# Nanobody design against a gamma-glutamylcyclotransferase AIG2-like domain-containing protein

Target sequence: MSKTIVAVYGTLLSGLHNHTLLEMHPDEVKFLGKGLADFYAIMYSAGGFPILSFVEPEYRPVVELYEVGEKTLKLLDQLEGYPGWYDRQERNFIGQTGEKIRAFIYFQNHAQDLDVVPLGDWRKYREGGNR

Starting nanobody, numbered sequentially along the chain: QVQLVESGGALVQPGGSLRLSCAASGFTTRHYVVRWYRQAPGKEREWVAGMFIANGIISYEDSVKGRFTISRDDARNTVYLQMNSLKPEDTAVYYCNVVDGRDYWGQGTQVTVSS

Folding the sequences together gives this model.
């Protein structure tokens, strides 16, 4: 089975409500650590979840990095509505020890009139009195 | 406290059908995964199917696709595994497993497919 690295930044973060989807297939997922995008994007809040956009980039998104198998990637695609609703691109990330990691990240470039998540950090936004 | 109660294992003939149940209680949210595993004599336990309860996302092991169907009854907090077109190689102890950041296991229920 081929392995893919995915960067997650919203409801799939550890401790958040969709995270357990990554545990559907116990042998398919390896946590690689916290990461920071090696690119700029903007993160919006849609209330209960964020939306990442490459249009009018402002911050480097804060992520968690997971190596996932093909079955798990399919479940993530289903959750995100890929390819019709969200898209995904392979981008560069910096891991916790400074290593460069290529990973897929989900995004939607059509979000409008939503609040910006400061610093591209959904966990911090949620902890800081999110709605 | 979280509790899992499995039922439905039986002896059936090849080509027959059987429905397993896993009743889960003690969860405060619906953000957990229910998984079915099976273990045949002399073999390692293998994953069979799973459901992410919050969103109803389902996945199956390749050898059971099209024959097994996972479903749920939210009112009873019960997950089912409908097993159709059963084969002798489906003979195993079937285990219900729940993951919500912690790992919970049922006692197992025996399924035997034999003429």
């Amino acid at each position: 089975m081929s392995k893919t690295i995915v960067a997650v930044y919203g409801t799939l973060l550890s401790g958040l409500h969709n995270h357990t989807l990554l545990e559907m297939h116990p042998d398919e997922v390896k946590f690689l650590g916290k990461g920071l995008a090696d690119f700029y994007a903007i993160m919006y809040s849609a209330g209960g979840f964020p939306i990442l956009s490459f249009v009018e980039p402002e911050y480097r998104p804060v992520v968690e990095l997971y190596e996932v198998g093909e079955k798990t990637l399919k479940l993530l695609d289903q959750l995100e509505g890929y390819p019709g609703w969200y898209d995904r691109q392979e981008r560069n990330f910096i891991g916790q020890t400074g290593e460069k990691i290529r990973a897929f990240i989900y995004f939607q470039n059509h979000a409008q009139d939503l609040d910006v998540v400061p610093l591209g950090d959904w966990r911090k936004y949620r902890e800081g009195g999110n709605r | 406290q979280v509790q899992l109660v499995e039922s439905g294992g039986a002896l059936v003939q090849p080509g027959g059908s059987l429905r397993l149940s896993c009743a889960a209680s003690g969860f405060t949210t619906r953000h957990y995964v229910v998984r079915w595993y099976r273990q045949a004599p002399g073999k390692e336990r293998e994953w069979v199917a799973g459901m992410f309860i919050a969103n109803g996302i389902i996945s199956y092991e390749d050898s059971v696709k099209g024959r097994f169907t996972i479903s749920r009854d939210d009112a009873r907090n019960t997950v089912y595994l409908q097993m159709n077109s059963l084969k002798p190689e489906d003979t195993a102890v079937y285990y219900c497993n729940v993951v919500d950041g912690r790992d919970y296991w049922g006692q197992g229920t025996q399924v035997t497919v034999s003429s």

All structures and binding effects here are model predictions, and experiments might show something different.

## CDR1 and CDR2 at target residues 17–24

H31Q, in CDR1, comes out behind the starting nanobody in the prediction. Like the histidine, Q31 rests against target H17, and its backbone adds a hydrogen bond to target T20, while binder R35 loses touch with target P26. A flexible amide may sit against H17 less well than a ring does. The starting design remains the parent.

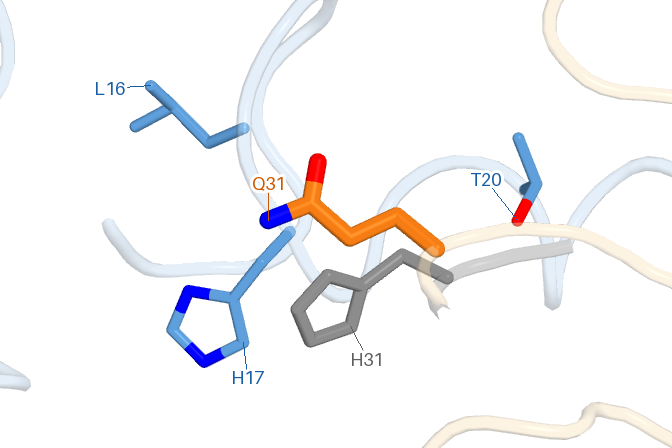
H31Q beside target L16, H17 and T20, with the old side chain in gray, the new one in orange and target residues in blue. Throughout, dashed lines are the polar contacts of just the one model drawn; the text follows the consensus of the predictions, so the two can differ.

G50W, in CDR2, is far inferior by the score and is dropped. The parent's glycine only grazes target M24, and the mutant has no reliable binding pose. There is probably too little room here for the largest side chain.

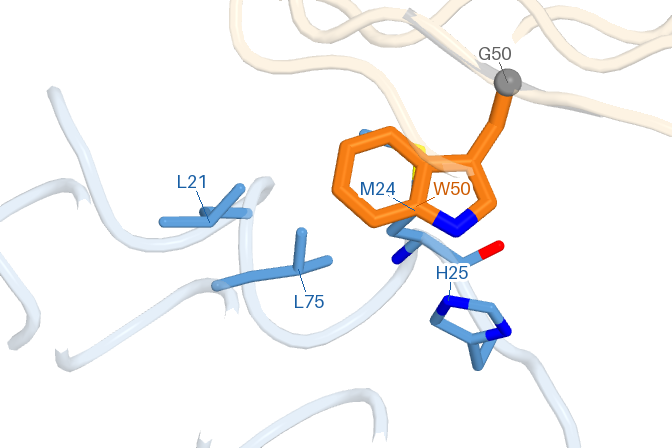
G50W laid onto the parent's pose, with target L21, M24, H25 and L75.

The CDR2 mutant F52R also underperforms badly in silico and is set aside. F52 lies against target N18 and L21, whereas with arginine the complex cannot be placed with confidence. A long, positively charged side chain may be hard to accommodate next to that leucine.

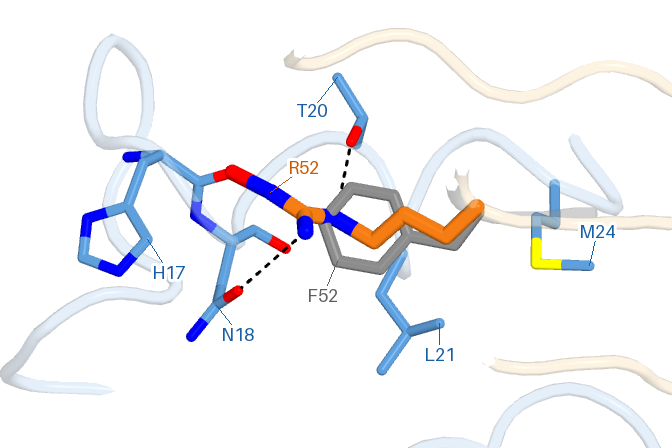
F52R with target H17, N18, T20, L21 and M24.

## The edges of CDR3 and CDR1

D100N, in CDR3, is about level with the parent by the score and is not adopted. Aspartate and asparagine both just brush target T20, so the negative charge seems to matter little here.

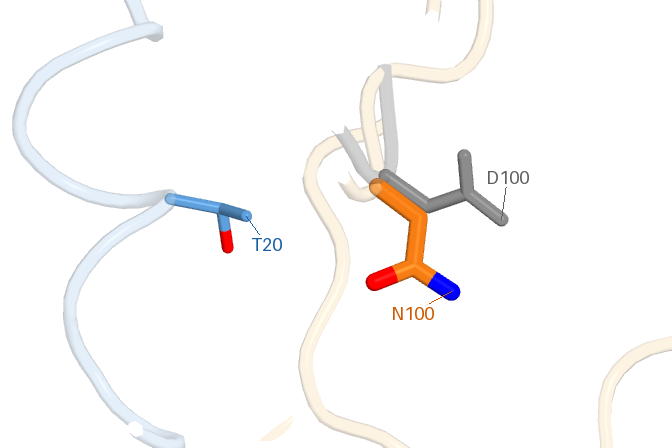
D100N next to target T20.

With T29F, in CDR1, the design comes out far behind in the prediction, and the parent stands. T29 has no lasting contact with the target, yet the mutant lacks a dependable pose. Direct contacts do not explain this, though the bulky ring might reshape the loop that carries binder H31 and V33.

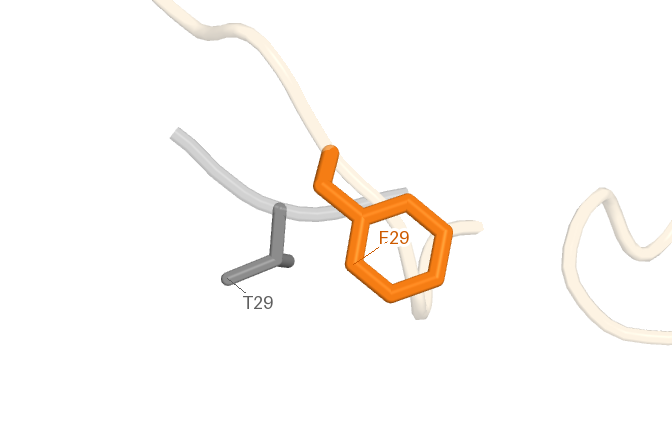
T29F, with no target residue close enough to be drawn.

## CDR2 at target H25

S59D outperforms the parent in silico. Both serine and aspartate hydrogen-bond to target H25 and lie against it and target L75. Elsewhere, binder R35 loses its contact with target P26, and binder I57 its contact with target L75. These changes do not account for the gain, but a carboxylate may be a better partner for the histidine than a hydroxyl, and it may suit the positive charge of nearby target K71. The S59D design becomes the parent.

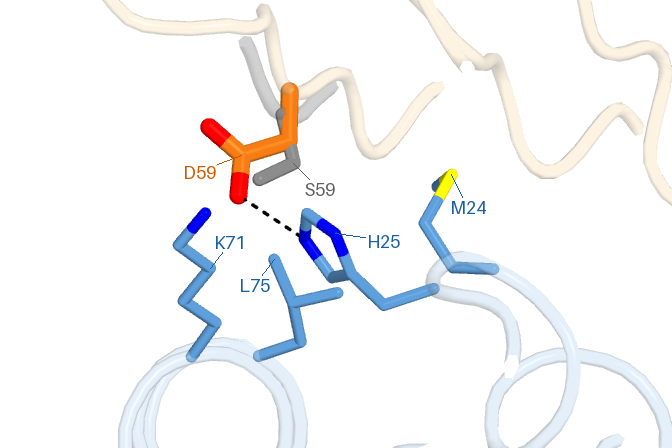
S59D with target M24, H25, K71 and L75.

## CDR3 beside target E23

G101S is inferior to this parent by the score, so the glycine stays. G101 lightly touches target T20 and E23, while serine makes no steady contact. Target P26 regains binder R35 but loses the framework residues Y37 and W47. The loop may rely on a backbone shape that glycine adopts more easily.

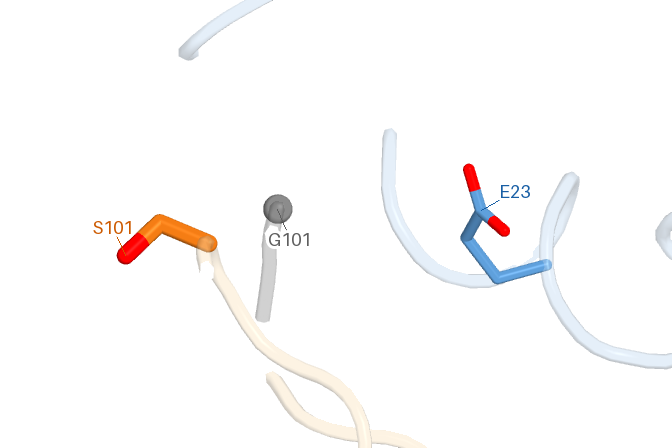
G101S near target E23.

## CDR2 at the leucine patch

I57Y, in CDR2, falls far behind the parent in the prediction. The isoleucine nestles against target L21, Q78 and L79, a largely nonpolar helical surface. Tyrosine gives no trustworthy pose, perhaps because its long, flat ring does not fit the same space.

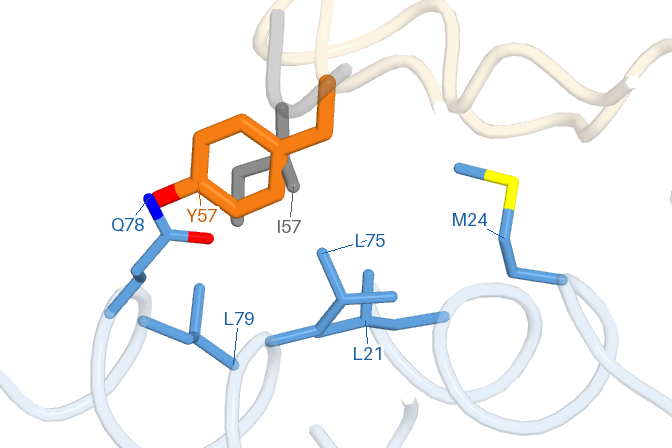
I57Y with target L21, M24, L75, Q78 and L79.

I57V likewise underperforms by a wide margin in silico. Valine keeps the branched, nonpolar character and is just one carbon smaller, yet the pose becomes uncertain. Reaching target L21, Q78 and L79 together may take the full length of isoleucine.

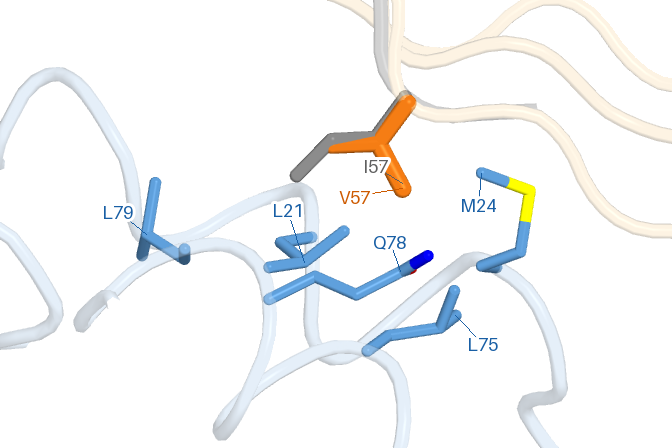
I57V against target L21, M24, L75, Q78 and L79.

By the score, I57E is far inferior too. No convincing complex emerges when a carboxylate replaces the hydrocarbon facing target L21 and L79. Shielding a charge from water beside leucines is usually costly, which may be the problem.

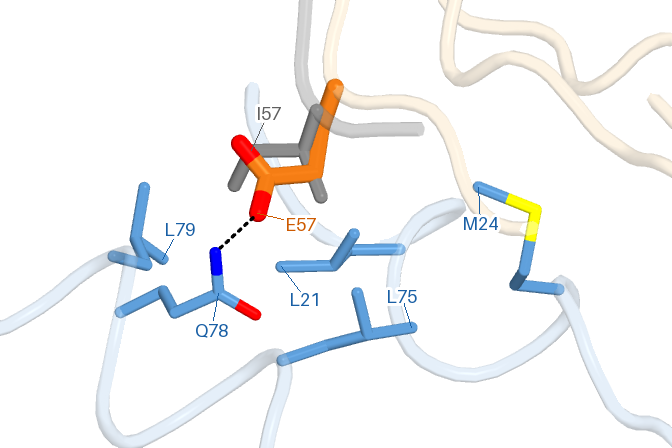
I57E alongside target L21, M24, L75, Q78 and L79.

I57N comes out far behind in the prediction as well, again without a settled pose. Asparagine is neutral and near isoleucine in size, but its polar amide is a poor match for leucines. Taken together, these mutants suggest that the site needs both a particular shape and a nonpolar surface. The parent keeps I57.

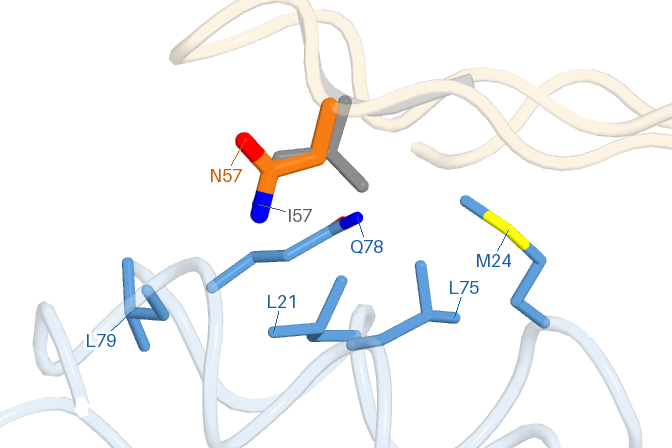
I57N with target L21, M24, L75, Q78 and L79.

## CDR3 and CDR1 along target residues 20–26

V99Y, in CDR3, is superior to the parent by the score. Valine touches only target E23, while tyrosine spans both T20 and E23, about one helical turn apart. Binder R35 returns to target P26 as binder Y37 and W47 leave it, and the backbone of binder H31 loses a hydrogen bond that it makes to target T20 in the parent. The broader coverage of the helix plausibly outweighs those losses. S59D/V99Y is now the parent.

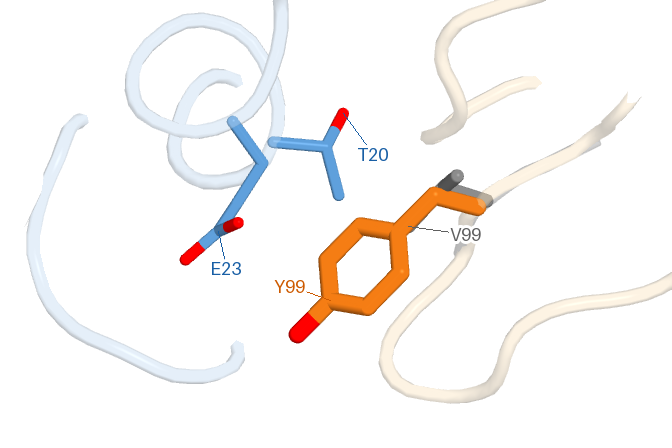
V99Y with target T20 and E23.

In silico, the CDR1 mutant V33P underperforms severely and is discarded. V33 sits against target T20, and with proline no pose is well supported. Proline restricts the backbone and has no amide hydrogen to donate, so it may distort this stretch of the binder.

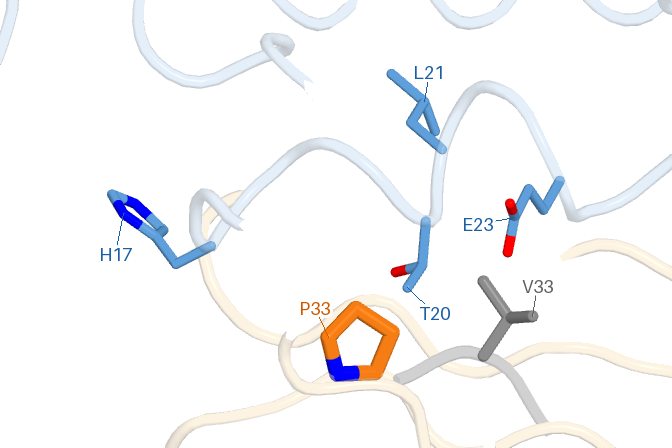
V33P with target H17, T20, L21 and E23.

Y99N comes out behind the parent in the prediction. Asparagine keeps the contact with target E23 but no longer reaches T20. Binder V33 picks up target E23, and binder R35 loses target P26. Since valine also misses T20, the reach of the ring looks like the useful feature, and Y99 is retained.

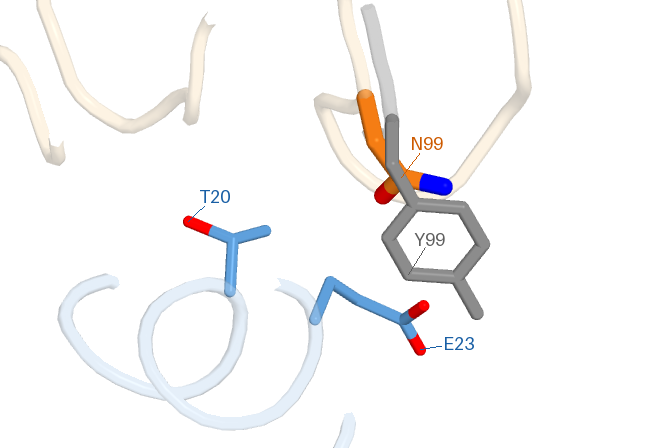
Y99N beside target T20 and E23.

R35M, in CDR1, is much inferior by the score and is not kept. Arginine hydrogen-bonds to the backbone of target E23 and leans on target P26, whereas the methionine mutant has no credible pose. Methionine offers a long side chain but neither a hydrogen-bond donor nor a charge, so the guanidinium group probably anchors this end of the target helix.

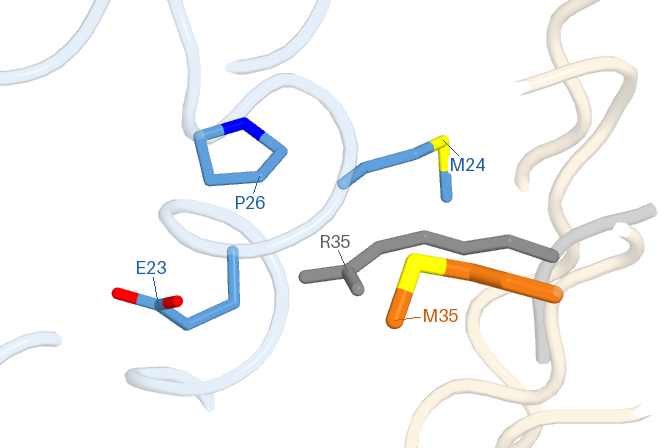
R35M with target E23, M24 and P26.

## CDR2 at target H17 and T20

F52Q outperforms the parent in silico and is carried forward. In this parent, F52 lies against target N18, T20 and L21. Glutamine keeps the L21 contact and forms hydrogen bonds to target T20 and the backbone of target H17. Its neighbours engage too: the backbone of binder V33 bonds to target T20, binder A54 meets target H17, and binder N55 bonds to target N18. A compact, neutral amide seems to satisfy polar groups that the phenyl ring could only cover. The earlier F52R result therefore probably reflects arginine's length or charge more than the loss of the ring.

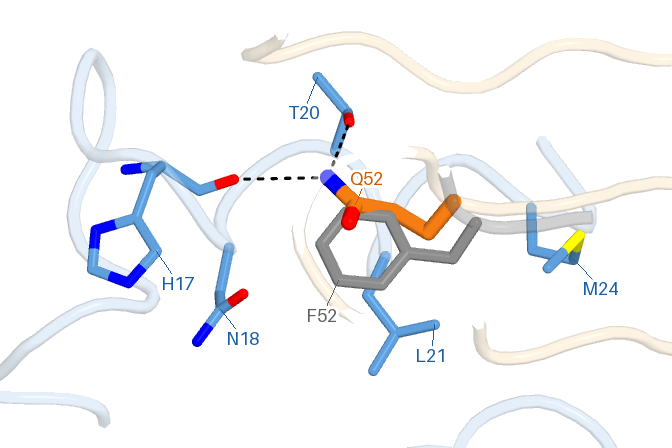
F52Q with target H17, N18, T20, L21 and M24.

## The resulting interface

The best design overall is F52Q/S59D/V99Y. It comes out far ahead of the starting nanobody in the prediction, and its interface is modelled with confidence.

Sequence: QVQLVESGGALVQPGGSLRLSCAASGFTTRHYVVRWYRQAPGKEREWVAGMQIANGIIDYEDSVKGRFTISRDDARNTVYLQMNSLKPEDTAVYYCNVYDGRDYWGQGTQVTVSS

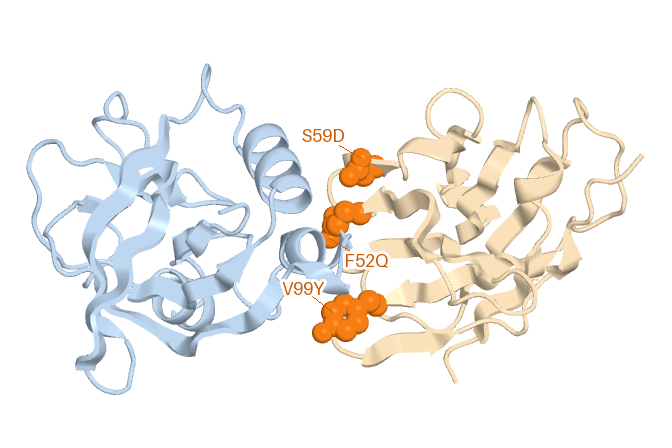
The whole complex, with the target in pale blue, the binder in pale orange and the side chains that differ from the start as orange spheres.

## What this target wants from a binder

The predictions favor polar partners along target residues 17–25 and a closely fitted nonpolar side chain at the adjoining leucines. On the polar side, they favor a neutral amide at binder position 52 for target H17 and T20, and aspartate at 59 for target H25. Arginine is preferred at 35, where in the best design it bonds to the backbone of target E23 and also forms a salt bridge with that residue.

For packing, the predictions favor isoleucine at binder position 57, against target L21, L75, Q78 and L79, and a broad ring such as tyrosine at 99, across target T20 and E23. Histidine is preferred to glutamine at 31, and valine to proline at 33. Binder W47 bonds to the backbone of target M24 and covers M24 and H25, though it is untested by any edit. Binder position 100 accepts aspartate or asparagine about equally.

The changes to avoid, by these predictions, are bulky rings at binder positions 29 and 50, arginine at 52, loss of the charged group at 35, serine in place of G101, and larger, smaller or polar replacements for I57.